Designing a minibinder for a Pseudomonas response regulator

An arginine sits in a loop beside a largely hydrophobic patch on the target, a response regulator transcription factor from Pseudomonas. The binder is a helical protein of 94 residues. All structures and outcomes here are predicted by a model, not measured in experiments.

Target sequence: MSGLIRVGVLDEHEVVRQGLRYHLADQSGIEVTGLFETTDSAWQAIEQGHLDLLVMDNELEHSAAQDFIKALRAQFPHIWVLVVVPEADPRVAMLLLAAGVQGVVCKRQPLGVFIRAIEMLACGQRYLCSSIVVAQENDTVSTWWEATGAEEALASHASLSLREREVLRLCISGLTVTRIAEMFNRSLKTVSTQKLAAYRKLGVTSDMDLFKRLSQYRTMKGL

Starting binder: GGDISELIEIVFDEFDEFNEEEQEEFLEFLQRQPEFRRLLRRFRRARRRRDEDDDEDEDEDEDESFKQIAYQLLAIIIFFIMEFKDELEARKAQ

This is the structural model for those sequences.
């Protein structure tokens, strides 16, 4: 996708609609062209060709969201859909994805995660909220990811390069440097150097130190 | 339903829409995804623990944890199936 992406927001709550409009207004390449309380009003705007991307709540007052999504995908397959779910339920996410939804985000995530998900869909990239795919067993790395919003924290850190963020995100998700190198066909030295450079820029010395730093960042942002 | 067998059937239905060459390419693509590899390892570990213990009583919390990992694995597989379908459509438009 190129140029300005026209976004509609479908949610029964005015605070949600206005909150997303307010924060999206600062994003280049995105224009909010519609705020909808009902599926009928969203459908009318879609028929008129006013939208490229629909952000919608999964819990709609008068109809199952899945039925609306299936109808939308069948009649207007060029419109991408980001669904907001109340809980990180992988069963619900799986069914939404199978119905043709391009992105799923959990309502409990920080606003920056929502903005990033919308930006990814606007660029033609699918999005699945990490809280849905992180294992829920006793895995300290998985817990750190969920507890800190680490992807948002890393994305907002101005000094990190894209490659450094990629490496750190995967390390936080539990992958070793060796596994990352294997997965991306990079040398172990290259990945290790990227990790050390990222550590230097963040002022941290270990994965545990990184986790503590990101936890403090999330607390400060959660005022 | 939300029966795991029903969800597995959905995944196979989508996978079977690929021809044999596309199926092989998709499996290679899937295996490169770190999120998939991590979840698959966790799924295998959880299944092995559940199967190897000769405990007479099935722990309800442990069974729910296994089901959640299985649902997460299925969700990530269908996500990448849809990404791969996008890639195939882009190739046809060229």

That arginine is the target's Arg126, and the patch includes its Pro90, Met94, Leu97, Leu128 and Val133. Each round makes substitutions in the binder and compares the variant with the incumbent, the best design so far.

What follows from Arg38 to Leu with Leu74 to Met?

Prediction: The variant ranks about the same, so the incumbent stays. Arg38, in the binder's third helix, only grazes the target around Val134 and Ala135, and leucine makes no lasting contact. In the fourth helix, Met74 rests on the target's Met94 as leucine does, though the pose shifts.

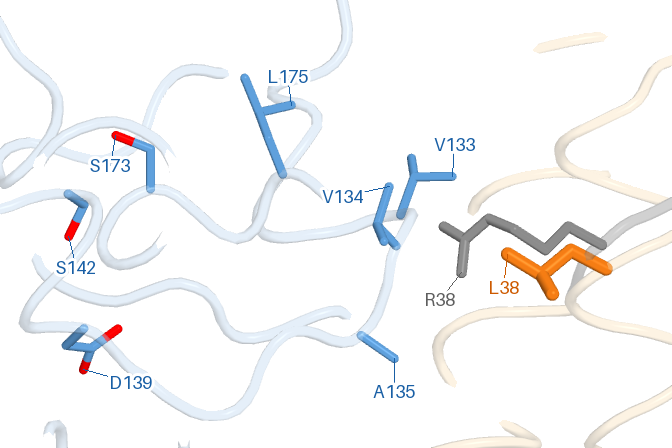
Arg38 to Leu near the target's Val134 and Ala135, with the old side chain gray, the new one orange and target residues blue. Dashes in these pictures mark polar contacts in a single prediction; a bond that most other predictions lack is treated as absent in the text.

How does the binder fare with Gly2 to Ile, Arg38 to Pro, Ile69 to Val and Tyr71 to Met?

Prediction: It ranks far worse, with no reliable placement on the target. In the incumbent, only Tyr71 among these makes firm contact, against the target's Pro90 and Arg91. Proline may disrupt the third helix, but the substitutions cannot be judged separately.

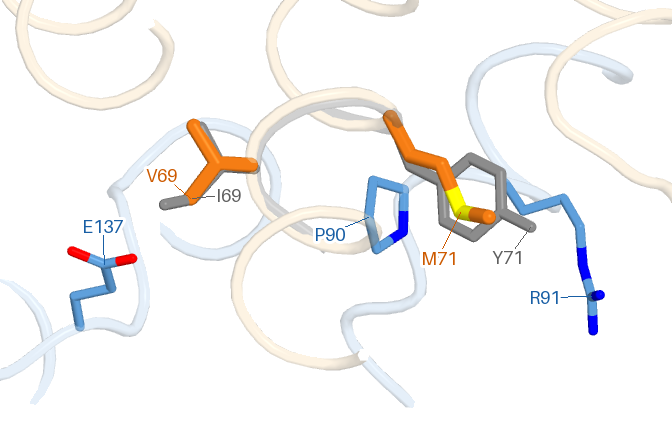
Tyr71 to Met and Ile69 to Val, overlaid on the earlier pose near the target's Pro90 and Arg91.

What about Gly2 to Ile with Ile78 to Met?

Prediction: This pair ranks better and becomes the incumbent. Glycine, in the binder's opening loop, merely brushes the target's Arg91, whereas isoleucine lies against its Leu95. Met78 keeps isoleucine's fourth-helix contacts with the target's Met94, Leu97 and Ala98. Broader hydrophobic coverage may explain the gain.

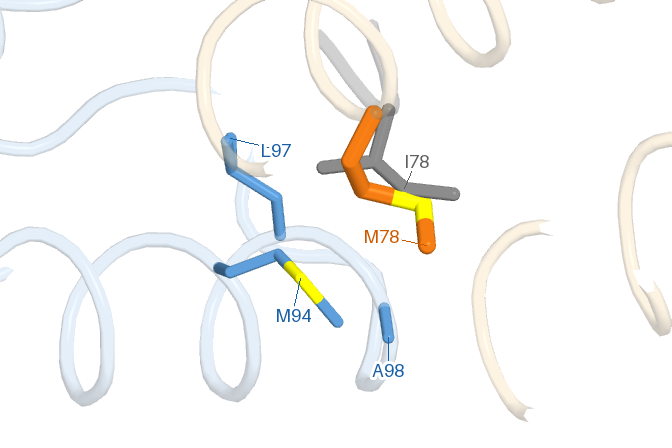
Ile78 to Met beside the target's Met94, Leu97 and Ala98.

Where do Ala75 to Val and Glu83 to Ile, both in the fourth helix, lead?

Prediction: The design ranks better, and both are kept. Alanine meets only the target's Pro90, while valine also reaches Met94, Leu128 and Val133, plausibly filling a hydrophobic hollow. Ile83 leans on the target's Arg126 as glutamate does. A few contacts lapse elsewhere, and neither substitution can take sole credit.

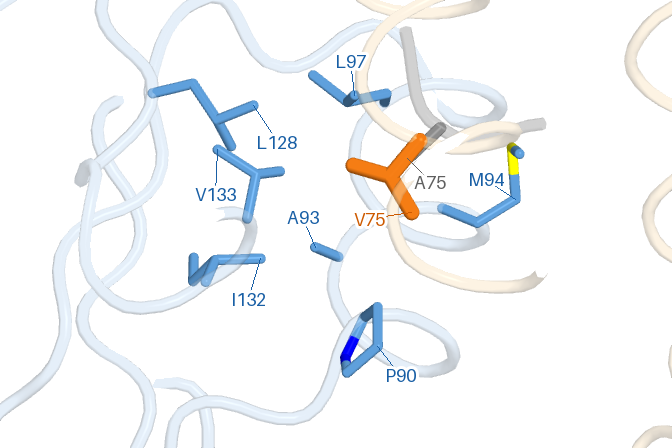
Ala75 to Val among the target's Pro90, Met94, Leu128 and Val133.

What comes of Ile2 to Leu, Ile10 to Val, Ile83 to Val and Asp86 to Asn?

Prediction: The result ranks far worse. Leu2 and Val83 keep their partners, but the shorter Val10, in the first helix, almost loses the target's Met94. Neutral Asn86 offers the target's Arg126 a hydrogen bond in place of aspartate's salt bridge. Either loss could matter.

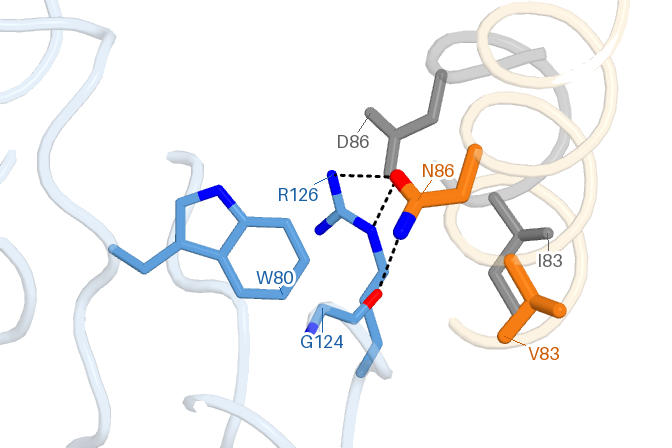
Asp86 to Asn and Ile83 to Val near the target's Arg126.

What happens with Leu39 to Arg and Phe79 to Trp?

Prediction: They rank far worse, and no trustworthy pose emerges. The incumbent's Leu39, in the third helix, touches the target's Val133, while Phe79, in the fourth, lies along its Arg126, Tyr127 and Leu128. A charge beside valine or an oversized ring could be responsible.

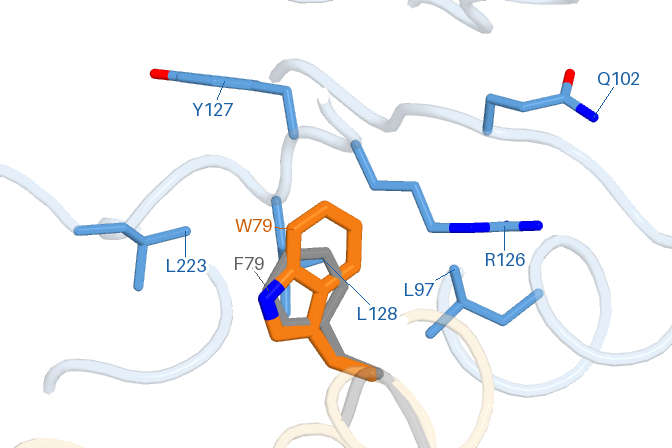
Phe79 to Trp, overlaid on the earlier pose near the target's Arg126, Tyr127 and Leu128.

How does Ile76 to Pro do alone?

Prediction: It ranks far worse, leaving the binder's position uncertain. Isoleucine sits against the target's Val133. Proline cannot donate a backbone hydrogen bond and probably distorts the fourth helix, which supplies most of the interface.

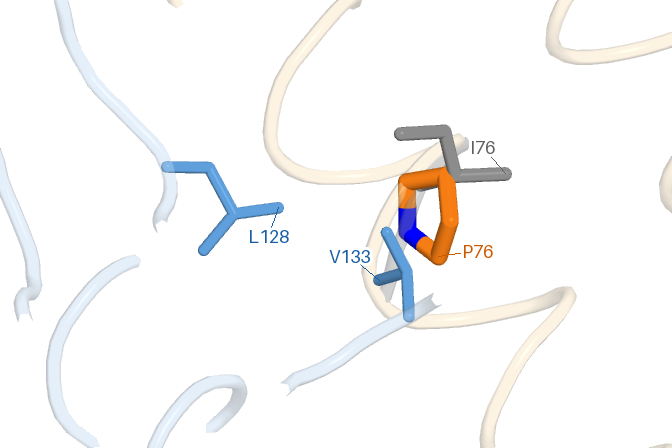
Ile76 to Pro, overlaid on the earlier pose near the target's Leu128 and Val133.

What is the effect of Leu39 to Phe with Phe79 to Asn?

Prediction: This variant ranks far worse. Phe39 keeps the target's Val133 and adds Val134, but small, polar Asn79 retains only Leu128, giving up Arg126 and Tyr127. The binder's Val75 also loses Val133. Removing the ring at 79 seems the likelier cause.

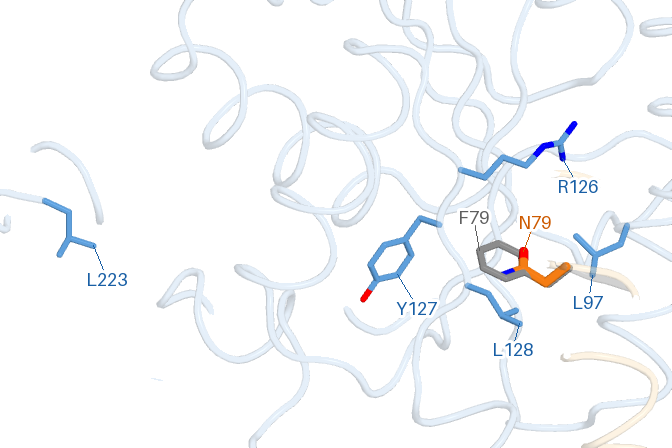
Phe79 to Asn beside the target's Arg126, Tyr127 and Leu128.

How do Met78 to Leu and Phe79 to Met compare?

Prediction: Together they rank far worse, without a dependable docked structure. The original pair spans the target's Met94, Leu97 and Ala98 and its Arg126 loop. Both replacements are hydrophobic, which suggests that shape matters too.

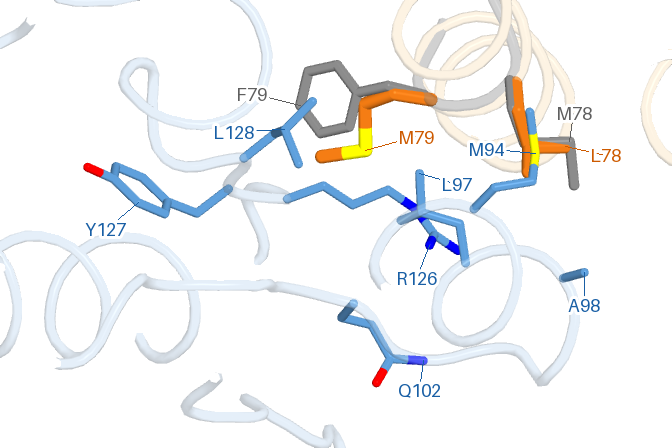
Phe79 to Met and Met78 to Leu, overlaid on the earlier pose near the target's Leu97 and Tyr127.

And Met78 to Leu with Asp86 to Trp?

Prediction: The combination ranks far worse and cannot be placed with confidence. Tryptophan cannot form aspartate's salt bridge to the target's Arg126, though branched leucine might also fit poorly against its Met94 and Leu97.

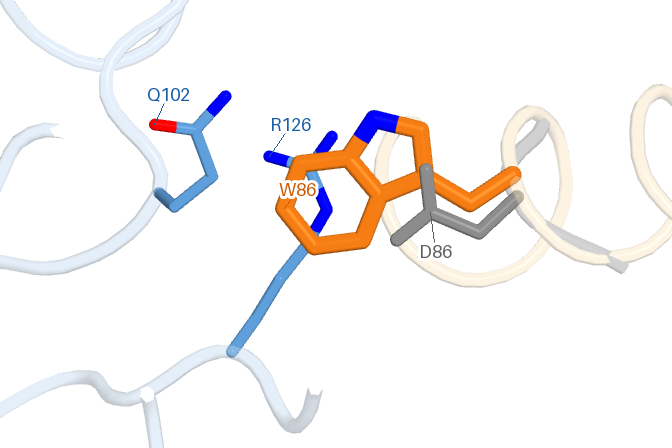
Asp86 to Trp, overlaid on the earlier pose near the target's Gln102 and Arg126.

What do Ile10 to Leu, Leu39 to Phe, Phe79 to Leu and Ile83 to Leu produce?

Prediction: The design ranks far worse, its binding mode unresolved. The original residues meet the target's Met94, Val133 and Arg126 loop. Losing the flat ring of Phe79 is a plausible cause, though it never changes alone.

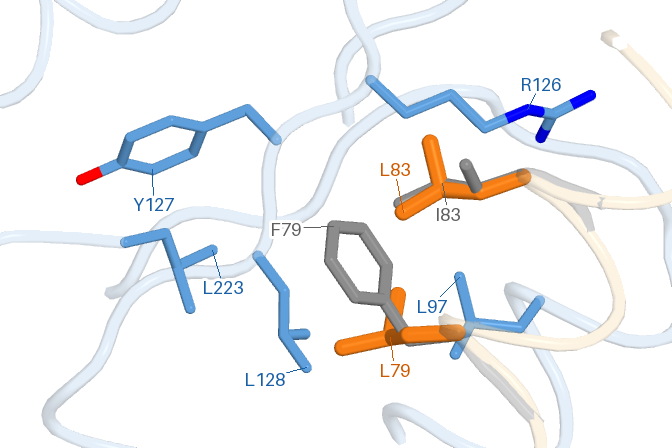
Phe79 to Leu and Ile83 to Leu, overlaid on the earlier pose near the target's Arg126 and Tyr127.

How do Leu7 to Lys and Gln72 to Lys turn out?

Prediction: The lysines rank far worse. In the first helix, position 7 trades the target's Arg91 for Leu95 while keeping Met94. In the fourth, position 72 still meets its Pro90 and Val133. Positive charges may be costly on this greasy surface, especially near Arg91.

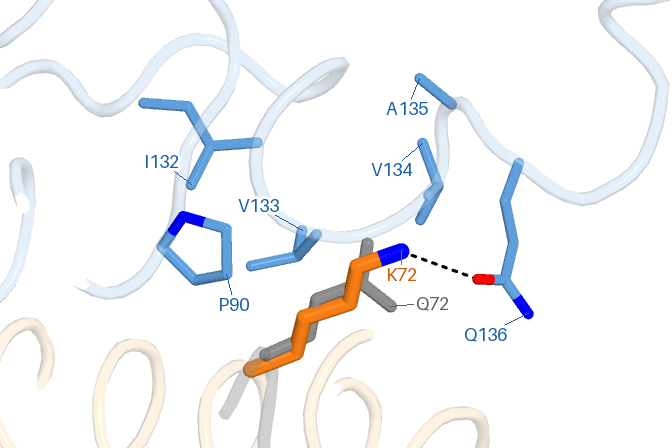
Gln72 to Lys near the target's Pro90 and Val133.

What results from Leu39 to Ile with Gln72 to Phe?

Prediction: This pair ranks worse. Ile39 lets go of the target's Val133, and Phe72 keeps Pro90 but exchanges Val133 for Ile132, Val134 and Ala135. The pose moves, and the binder's Val75 loses Leu128 and Val133, so the ring may gain peripheral contacts at the expense of central ones.

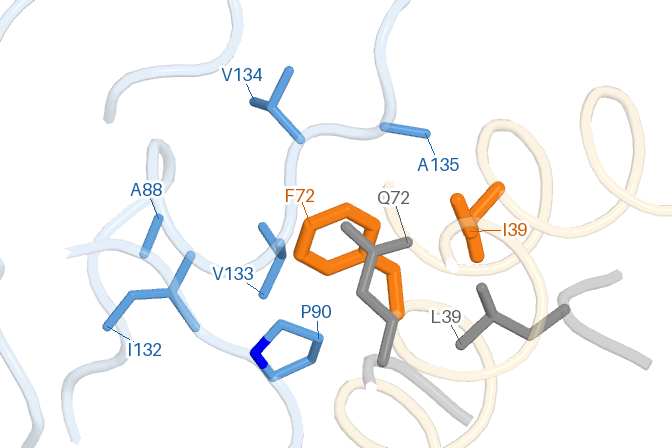
Gln72 to Phe and Leu39 to Ile near the target's Pro90, Ile132 and Val133.

Where does Met82 to Leu leave the design?

Prediction: It ranks better and takes over as incumbent. Methionine at this fourth-helix position touches only the target's Arg126, while leucine also reaches Leu97 as the pose adjusts. Its branched end probably fits more snugly between them.

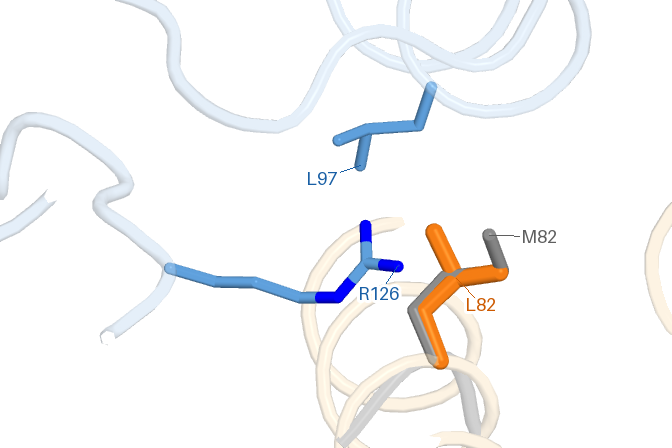
Met82 to Leu beside the target's Leu97 and Arg126, with the old binder overlaid on the new pose.

What about Leu7 to Met, Gln68 to Leu, Tyr71 to Met and Ile76 to Leu?

Prediction: The set ranks better and is kept. With the pose shifting, Met7 adds the target's Arg91 to leucine's contact with Met94, and the binder's Ile2 gains Met94. Along the fourth helix, partners are unchanged: Pro90 for Leu68, Pro90 and Arg91 for Met71, and Val133 for Leu76. Nonpolar leucine may suit the proline ring better than glutamine does, but the contacts single out no cause.

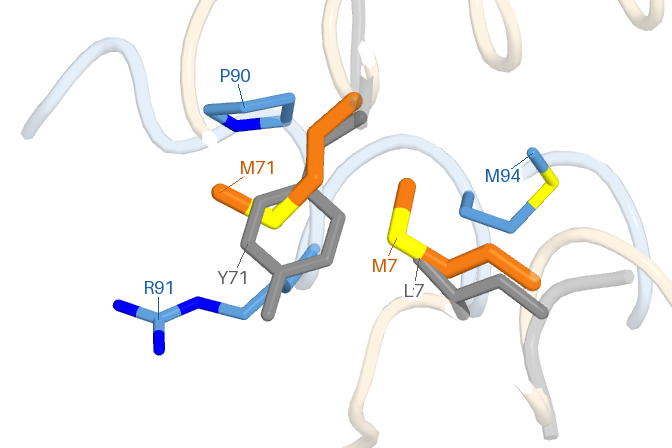
Leu7 to Met and Tyr71 to Met near the target's Pro90, Arg91 and Met94.

This design is the overall best, ranking far better than the start, with a confidently predicted interface.

Final binder: GIDISEMIEIVFDEFDEFNEEEQEEFLEFLQRQPEFRRLLRRFRRARRRRDEDDDEDEDEDEDESFKLIAMQLLVLIMFFILIFKDELEARKAQ

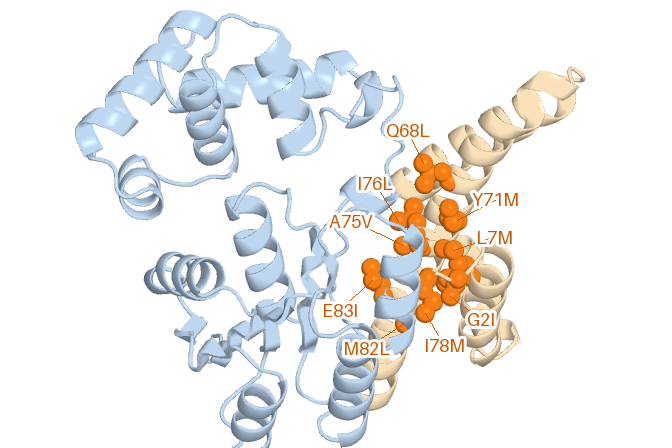
The final complex, with the target pale blue, the binder pale orange and side chains that differ from the start as orange spheres.

The predictions favor an intact fourth helix with closely fitted hydrophobic side chains: Leu68 and Met71 over the target's Pro90, compact Val75 amid its Pro90, Met94, Leu128 and Val133, Leu76 on Val133, and Met78 and Leu82 against Leu97. The binder's Ile2, Met7, Ile10 and Val11 complete the cover of Met94.

At the target's Arg126, they favor aromatic Phe79, aliphatic Leu82 and Ile83, and negatively charged Asp86. The binder's Gln72 supplies a hydrogen bond to the backbone of the target's Val134. They disfavor helical proline, positive charge against the hydrophobic patch, a bulky ring at 72, and replacing Phe79 or Asp86, although most of these warnings rest on substitutions tested in combination.